Researcher: An arginine on a loop, beside strands bearing aromatic side chains, marks this site on a lactococcin 972 family bacteriocin from Micrococcales.

The target sequence is MATAETSWVGGGYWDRGADNKDVWSFYDHATKVHKASTLGREGTKSSGWIQPGKRAISIQLVKLSGNRAYYDFK

The starting nanobody is EVQLVESGGGTVQPGGSLRLSCEVSGTISRIFSMGWDRQAPGKQRELVATIFASGSTNYADSVKGRFAISRDKDKNTVYLEMNNLKPEDTAVYYCDVAARLVGDDDAEQSWGQGTQVTVSS

The predicted pose of the binder on its target:
């Protein structure tokens, strides 16, 4: 059971998904400070705020249910 | 531990082409992404191209249509085909990987030592 999806959102490129093992969020933004986060086994895990032109990454092991991926920018 | 070895850099004239390679080795249980960054003298490092485990790719606007990233999953090798090179592409190019190591619960991002690309007129 796996989901994986990519989207151009908020002016950036968001790759995210989850399968039986991992939940992940990748968010790249050329012009804005941005962040990627996941909700998984360790709770909410954040990349922190990442400078434009650099990759924001959050990856962790899944919990039983309710795994999620997020992006943000400012 | 992860080791990344870049190769394929060099000096070319404007309009020329290069193919960069990066071989990733180590005790890796899963690769989530592979990519290339670059840093020109006096500038901050910037993302150039990324290929995700899904096969999807993303590029910096400045290289779209000229550079192509690809991956050989049998060897854990990522490539960057660079065409129509311009002087502004001159930089040290770094391979990057986001991977989980065997025995770790966390995934980490790692970078190689870099390979110089010089485009001189």
């Amino acid at each position: 059971m796996a989901t994986a999806e990519t989207s151009w959102v908020g002016g950036g490129y968001w790759d995210r998904g989850a399968d039986n093992k991992d939940v992940w969020s990748f968010y790249d933004h050329a012009t804005k400070v941005h962040k990627a986060s996941t909700l998984g086994r360790e709770g909410t895990k954040s990349s922190g705020w990442i400078q434009p032109g650099k990759r924001a990454i959050s990856i962790q092991l899944v919990k039983l249910s309710g795994n999620r991926a997020y992006y943000d920018f400012k | 531990e992860v080791q990344l070895v870049e190769s394929g850099g060099g000096t070319v004239q404007p309009g020329g082409s290069l193919r960069l390679s990066c071989e990733v080795s180590g005790t890796i249980s899963r690769i989530f992404s592979m990519g290339w960054d670059r840093q020109a003298p006096g500038k901050q490092r910037e993302l150039v191209a990324t290929i995700f485990a899904s096969g999807s790719t993303n590029y910096a606007d400045s290289v779209k249509g000229r550079f192509a990233i690809s991956r050989d999953k049998d060897k854990n090798t990522v490539y960057l085909e660079m065409n129509n090179l311009k002087p502004e592409d001159t930089a040290v190019y770094y391979c990057d990987v986001a991977a989980r190591l065997v025995g770790d619960d966390d995934a980490e991002q790692s970078w190689g030592q870099g390979t110089q690309v010089t485009v001189s007129s």

Modeller: The structures, and whether binding rises or falls, are computed predictions that no measurement has confirmed. Numbering runs sequentially along each chain, without an antibody scheme.

Researcher: The first candidate carries S33I and E108Y. Binder S33 in CDR1 touches target F26, while E108 in CDR3 has no steady partner. Does the pair raise, lower or preserve binding?

Modeller: It raises predicted binding and becomes the baseline. I33 reaches target F26 and R55, while Y108 finds no partner. The added nonpolar surface at 33 may help, but neither mutation is isolated.

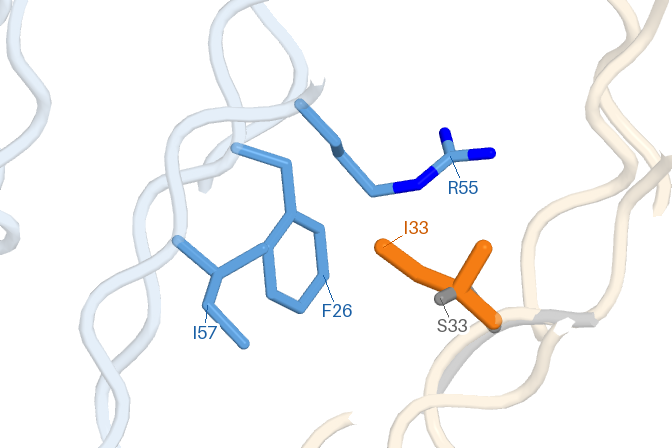
S33I near target F26, R55 and I57, with the old side chain gray, the new one orange and target residues blue. In every panel, a dashed line is a polar contact in that particular model; some don't hold up in repeat predictions, and the text doesn't count them.

Researcher: Binder R30 in CDR1 forms salt bridges with target D19 and D22, and N58 in CDR2 lies against target W8 and Y13. Does R30K with N58P bind better?

Modeller: No, predicted binding stays about the same, and the baseline stands. Lysine keeps both bridges and proline keeps Y13, which may be enough.

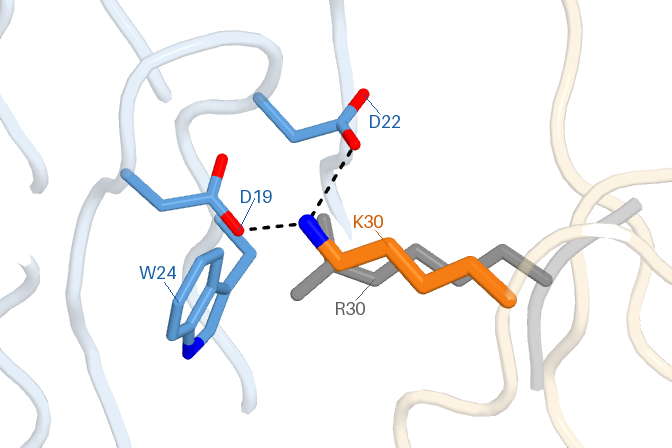
R30K beside target D19, D22 and W24.

Researcher: Would N58W, at that same position against target W8 and Y13, improve on the baseline?

Modeller: No, it is a large predicted setback. Tryptophan touches only Y13, and binder S56 loses its hydrogen bond to that residue. The proline candidate tolerates the same losses, so bulk may be the problem.

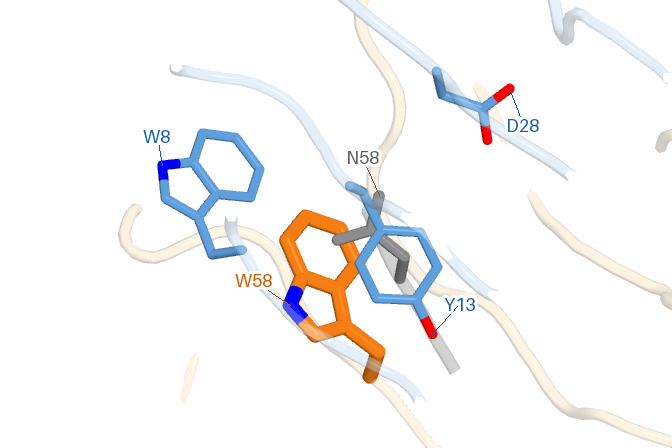
N58W beside target W8, Y13 and D28.

Researcher: Binder F32 in CDR1 nestles against target D22, F26 and I59, and R100 in CDR3 pairs with target D22. Plainly, does F32L with R100S help or harm?

Modeller: It harms predicted binding greatly, and the binder cannot be placed reliably. Losing the ring, the charge or both could be responsible.

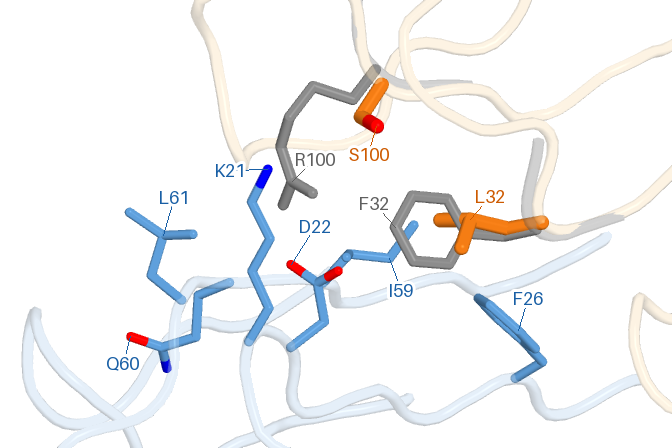
F32L and R100S laid onto the earlier design's pose, near target D22, F26, I59 and L61.

Researcher: Binder D96 in CDR3 makes a salt bridge with target R55, the loop arginine. Where does D96Y land relative to the baseline?

Modeller: Above it in the predictions, so it is carried forward. Tyrosine lies against R55, which gains a backbone hydrogen bond from binder W36 and a salt bridge from binder D37. Binder Q44 also meets target K54. A ring may suit arginine's flat, charged end while leaving it free to pair elsewhere.

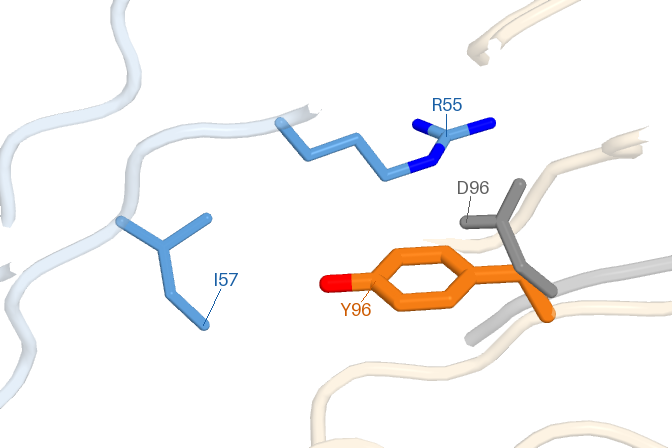
D96Y beside target R55 and I57.

Researcher: Binder G35 in CDR1 grazes target R55. D106 in CDR3 pairs with target K45, near the like-charged E42. What does G35E with D106R do to binding?

Modeller: It lowers predicted binding sharply. E35 bridges to R55, R106 has no steady contact, and the pose shifts, losing those binder W36, D37 and Q44 contacts. E35 may compete with D37, though the charge reversal could also matter.

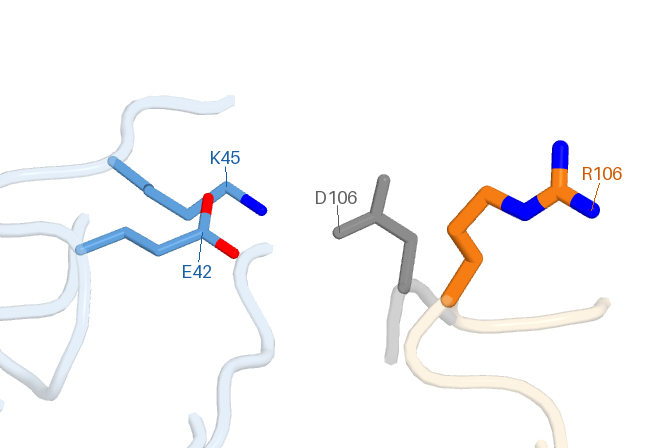
D106R beside target E42 and K45.

Researcher: Do R30M and Y96F make a better binder? They replace the arginine bridging target D19 and D22 and the tyrosine against target R55.

Modeller: No, predicted binding is far worse, with a different pose. F96 touches target R55 and I57, but M30 holds nothing steadily. The lost salt bridges are a plausible cause, although the missing hydroxyl cannot be excluded.

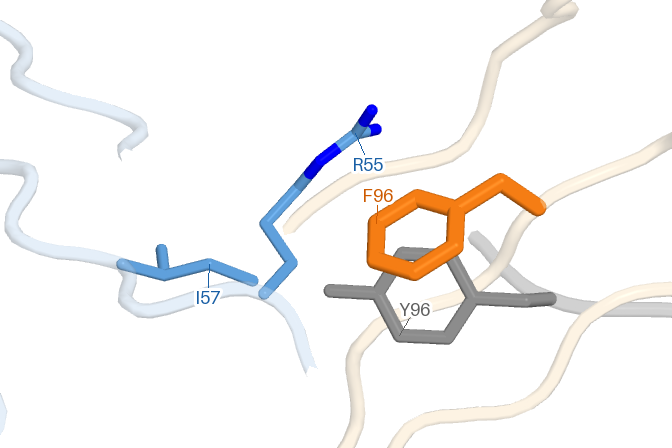
Y96F beside target R55 and I57.

Researcher: Binder I33 now rests on target F26 alone. Would switching to I33L be an improvement?

Modeller: No, it is modelled as a lateral change. Leucine keeps that contact, suggesting either branching pattern fits.

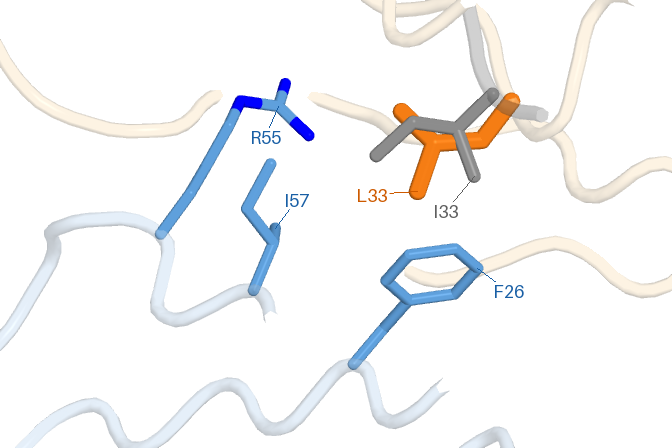
I33L beside target F26, R55 and I57.

Researcher: Does combining R30K, A53S and D105P help or harm? Binder R30 bridges the target's two aspartates, A53 in CDR2 has no steady partner, and D105 in CDR3 leans on target L61.

Modeller: It harms predicted binding. K30 keeps both bridges, S53 stays unengaged, and P105 only brushes L61. Proline may constrain CDR3 unfavorably, but this candidate cannot separate the three.

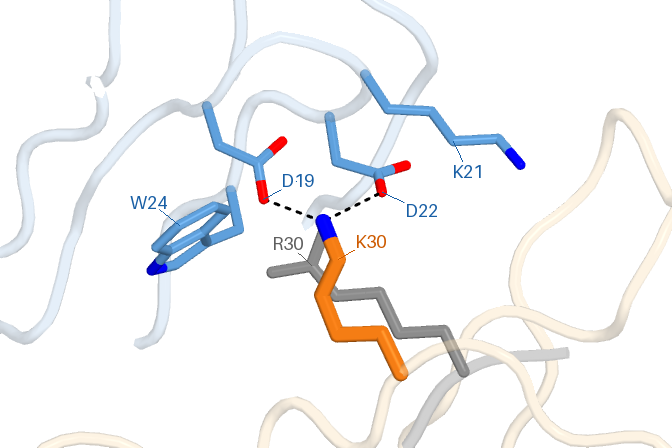
R30K among target D19, K21, D22 and W24.

Researcher: Y96E trades the ring against target R55 for an acid. Where does that land?

Modeller: Below the baseline, by prediction. E96 forms a salt bridge with R55, but the binder W36, D37 and Q44 contacts disappear. Both acids trail tyrosine, suggesting that a ring serves better here than an opposite charge.

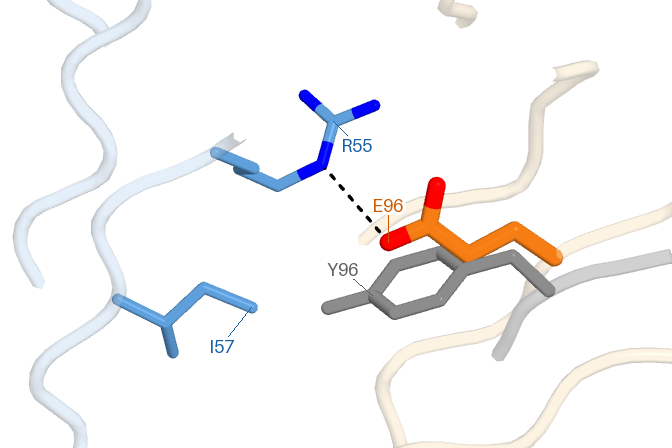
Y96E beside target R55 and I57.

Researcher: In CDR2, binder F52 covers target Y13, D15 and F26, and N58 touches Y13 too. A107 in CDR3 meets target I59. Do F52H, N58D and A107H together raise, lower or preserve binding?

Modeller: They lower predicted binding drastically, leaving no dependable pose. Making these contacts more polar probably suits the largely nonpolar surface poorly, though no single mutation can be blamed.

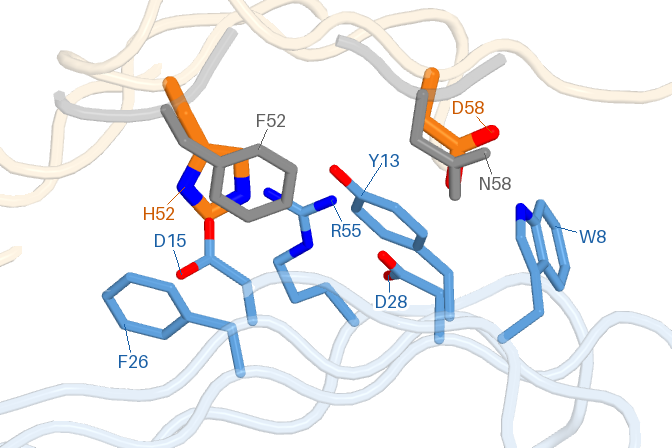
F52H and N58D near target W8, Y13, D15 and F26.

Researcher: Binder A53 has no lasting contact. Does A53S alone improve binding?

Modeller: No, expected binding is about the same. Serine finds no partner either, so its hydroxyl apparently adds nothing in this setting.

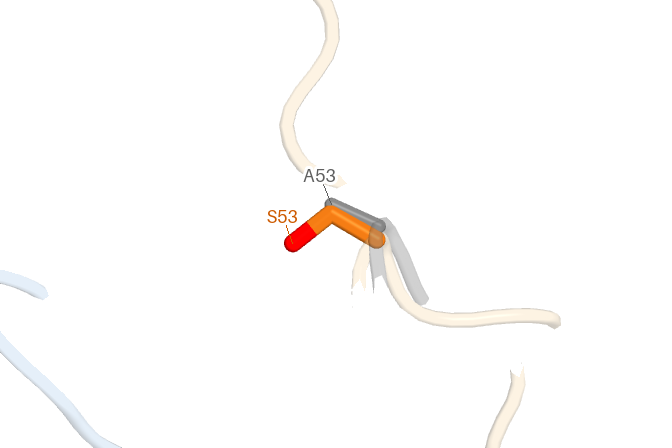
A53S, with no target residue close enough to draw.

Researcher: Would R30K alone, at the bridges to target D19 and D22, be an upgrade?

Modeller: No, it is a sideways move in the predictions. Both bridges survive, suggesting that positive charge matters more than arginine's shape.

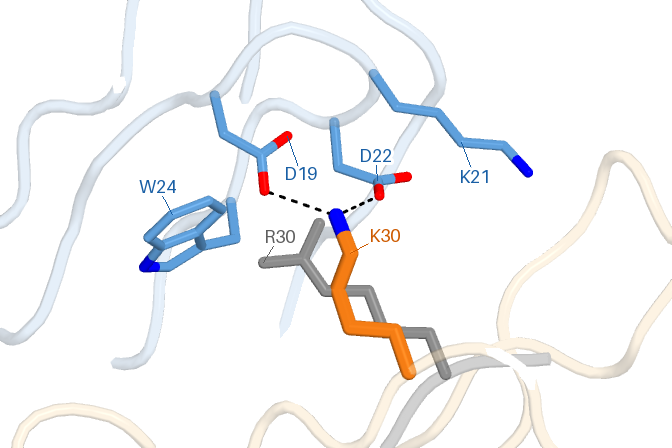
R30K near target D19, K21, D22 and W24.

Researcher: Binder A98 in CDR3 lightly brushes target I57 and I59. Tell me plainly whether A98V helps or harms.

Modeller: It harms predicted binding badly. Valine presses on I57, while the binder W36, D37 and Q44 contacts go. The branched side chain may be too bulky for this spot.

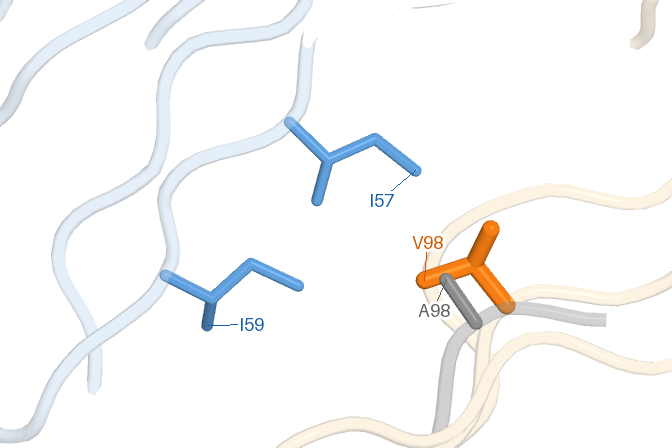
A98V beside target I57 and I59.

Researcher: Where does a candidate with A53S, N58P and A99L land? Binder N58 touches target Y13, while A53 and CDR3's A99 have no steady partners.

Modeller: Above the baseline in predicted binding, and all three are carried forward. S53 now hydrogen-bonds to target D15 and W24, P58 keeps Y13, and L99 stays unengaged. Binder S29, F32 and I33 gain target K21, W24 and R55 respectively. The binder W36, D37 and Q44 contacts vanish, so they appear dispensable. Since A53S alone is neutral, proline or leucine may reposition the loops so that serine can reach.

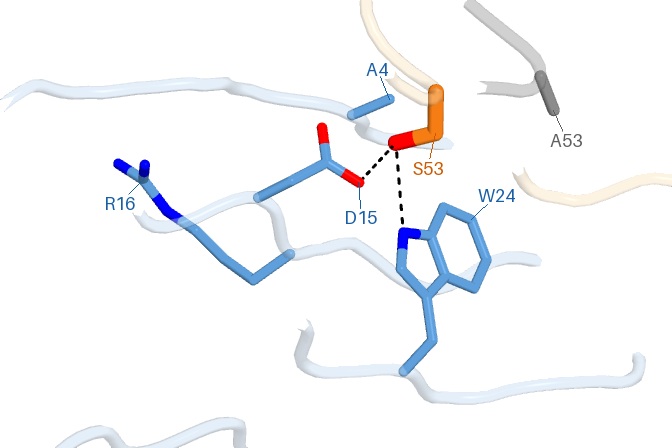
A53S near target A4, D15, R16 and W24.

Researcher: Binder R100 pairs with target D22, touches L61 and sits near the target's like-charged K21. Which way does R100Y move binding?

Modeller: It lowers computed binding steeply. Tyrosine contacts target D22 and I59 and hydrogen-bonds to the target backbone at I59 and Q60. These gains apparently cannot replace the salt bridge and the hydrogen bonds lost at binder S29 and S53.

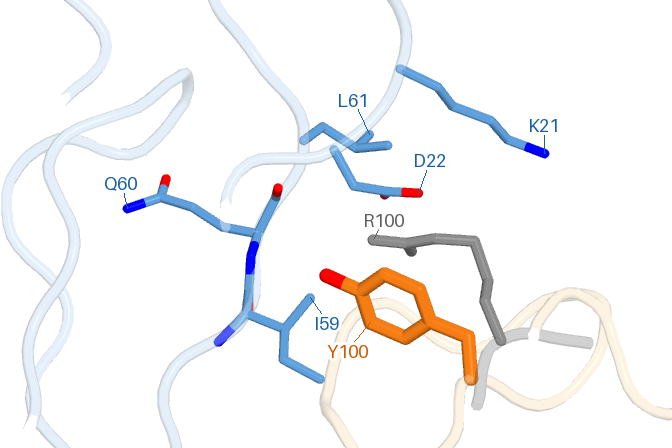
R100Y near target K21, D22, I59, Q60 and L61.

Researcher: Binder D106 now just sits near target E42, acid beside acid. Does D106T bind better?

Modeller: No, predicted binding hardly moves, so D106 stays. Threonine makes no steady contact, and any repulsion it removes is probably weak.

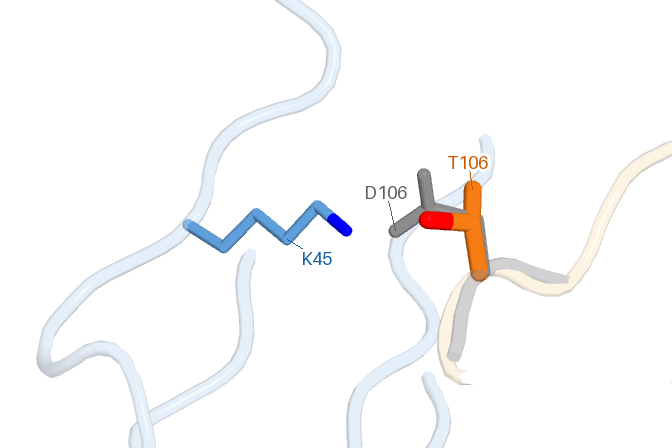
D106T beside target K45.

Researcher: Binder F32 lies against target D22, W24, F26 and I59. Would swapping in F32N improve the design?

Modeller: No, it is a major predicted setback. Asparagine only skims D22 and I59, and binder S29 and S53 each lose a hydrogen bond. A small polar side chain probably cannot fill the ring's place.

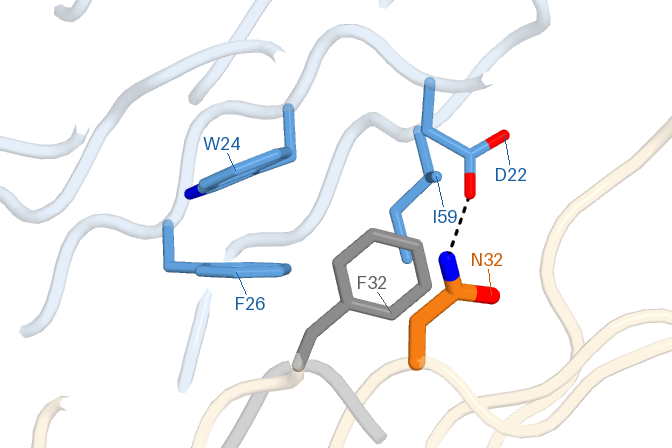
F32N among target D22, W24, F26 and I59.

Researcher: Which design comes out best overall?

Modeller: The one carrying S33I, A53S, N58P, D96Y, A99L and E108Y. It is predicted to bind far better than the start, with a confidently modelled interface.

Its sequence is EVQLVESGGGTVQPGGSLRLSCEVSGTISRIFIMGWDRQAPGKQRELVATIFSSGSTPYADSVKGRFAISRDKDKNTVYLEMNNLKPEDTAVYYCYVALRLVGDDDAYQSWGQGTQVTVSS

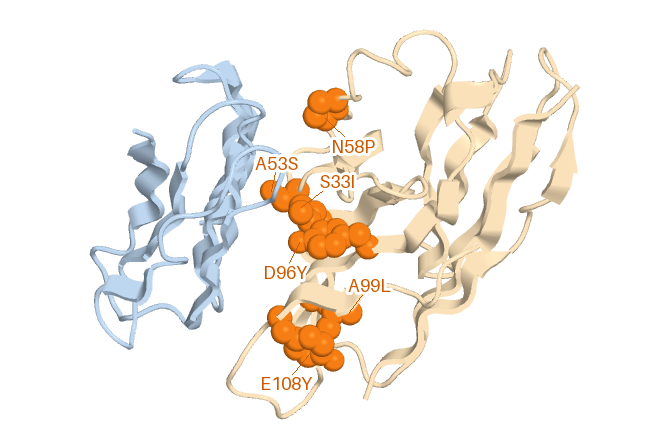
The final complex, with the target pale blue, the binder pale orange and side chains that differ from the start as orange spheres.

Researcher: What does this target want from a binder?

Modeller: The predictions favor phenylalanine at binder position 32 against target W24, F26 and I59, and tyrosine at 96 against target R55. They favor positive charges facing the target's aspartates: arginine or lysine at 30, and arginine at 100. Isoleucine or leucine suits position 33, over target F26. In CDR2, the best design keeps F52 against target Y13, and S53 gains its hydrogen bonds in the company of P58 and L99.

They disfavor acids at 96, asparagine at 32, tyrosine at 100, and the extra bulk of tryptophan at 58 or valine at 98. A new contact or salt bridge can accompany worse predicted binding, so weigh it against what the rest of the interface gives up.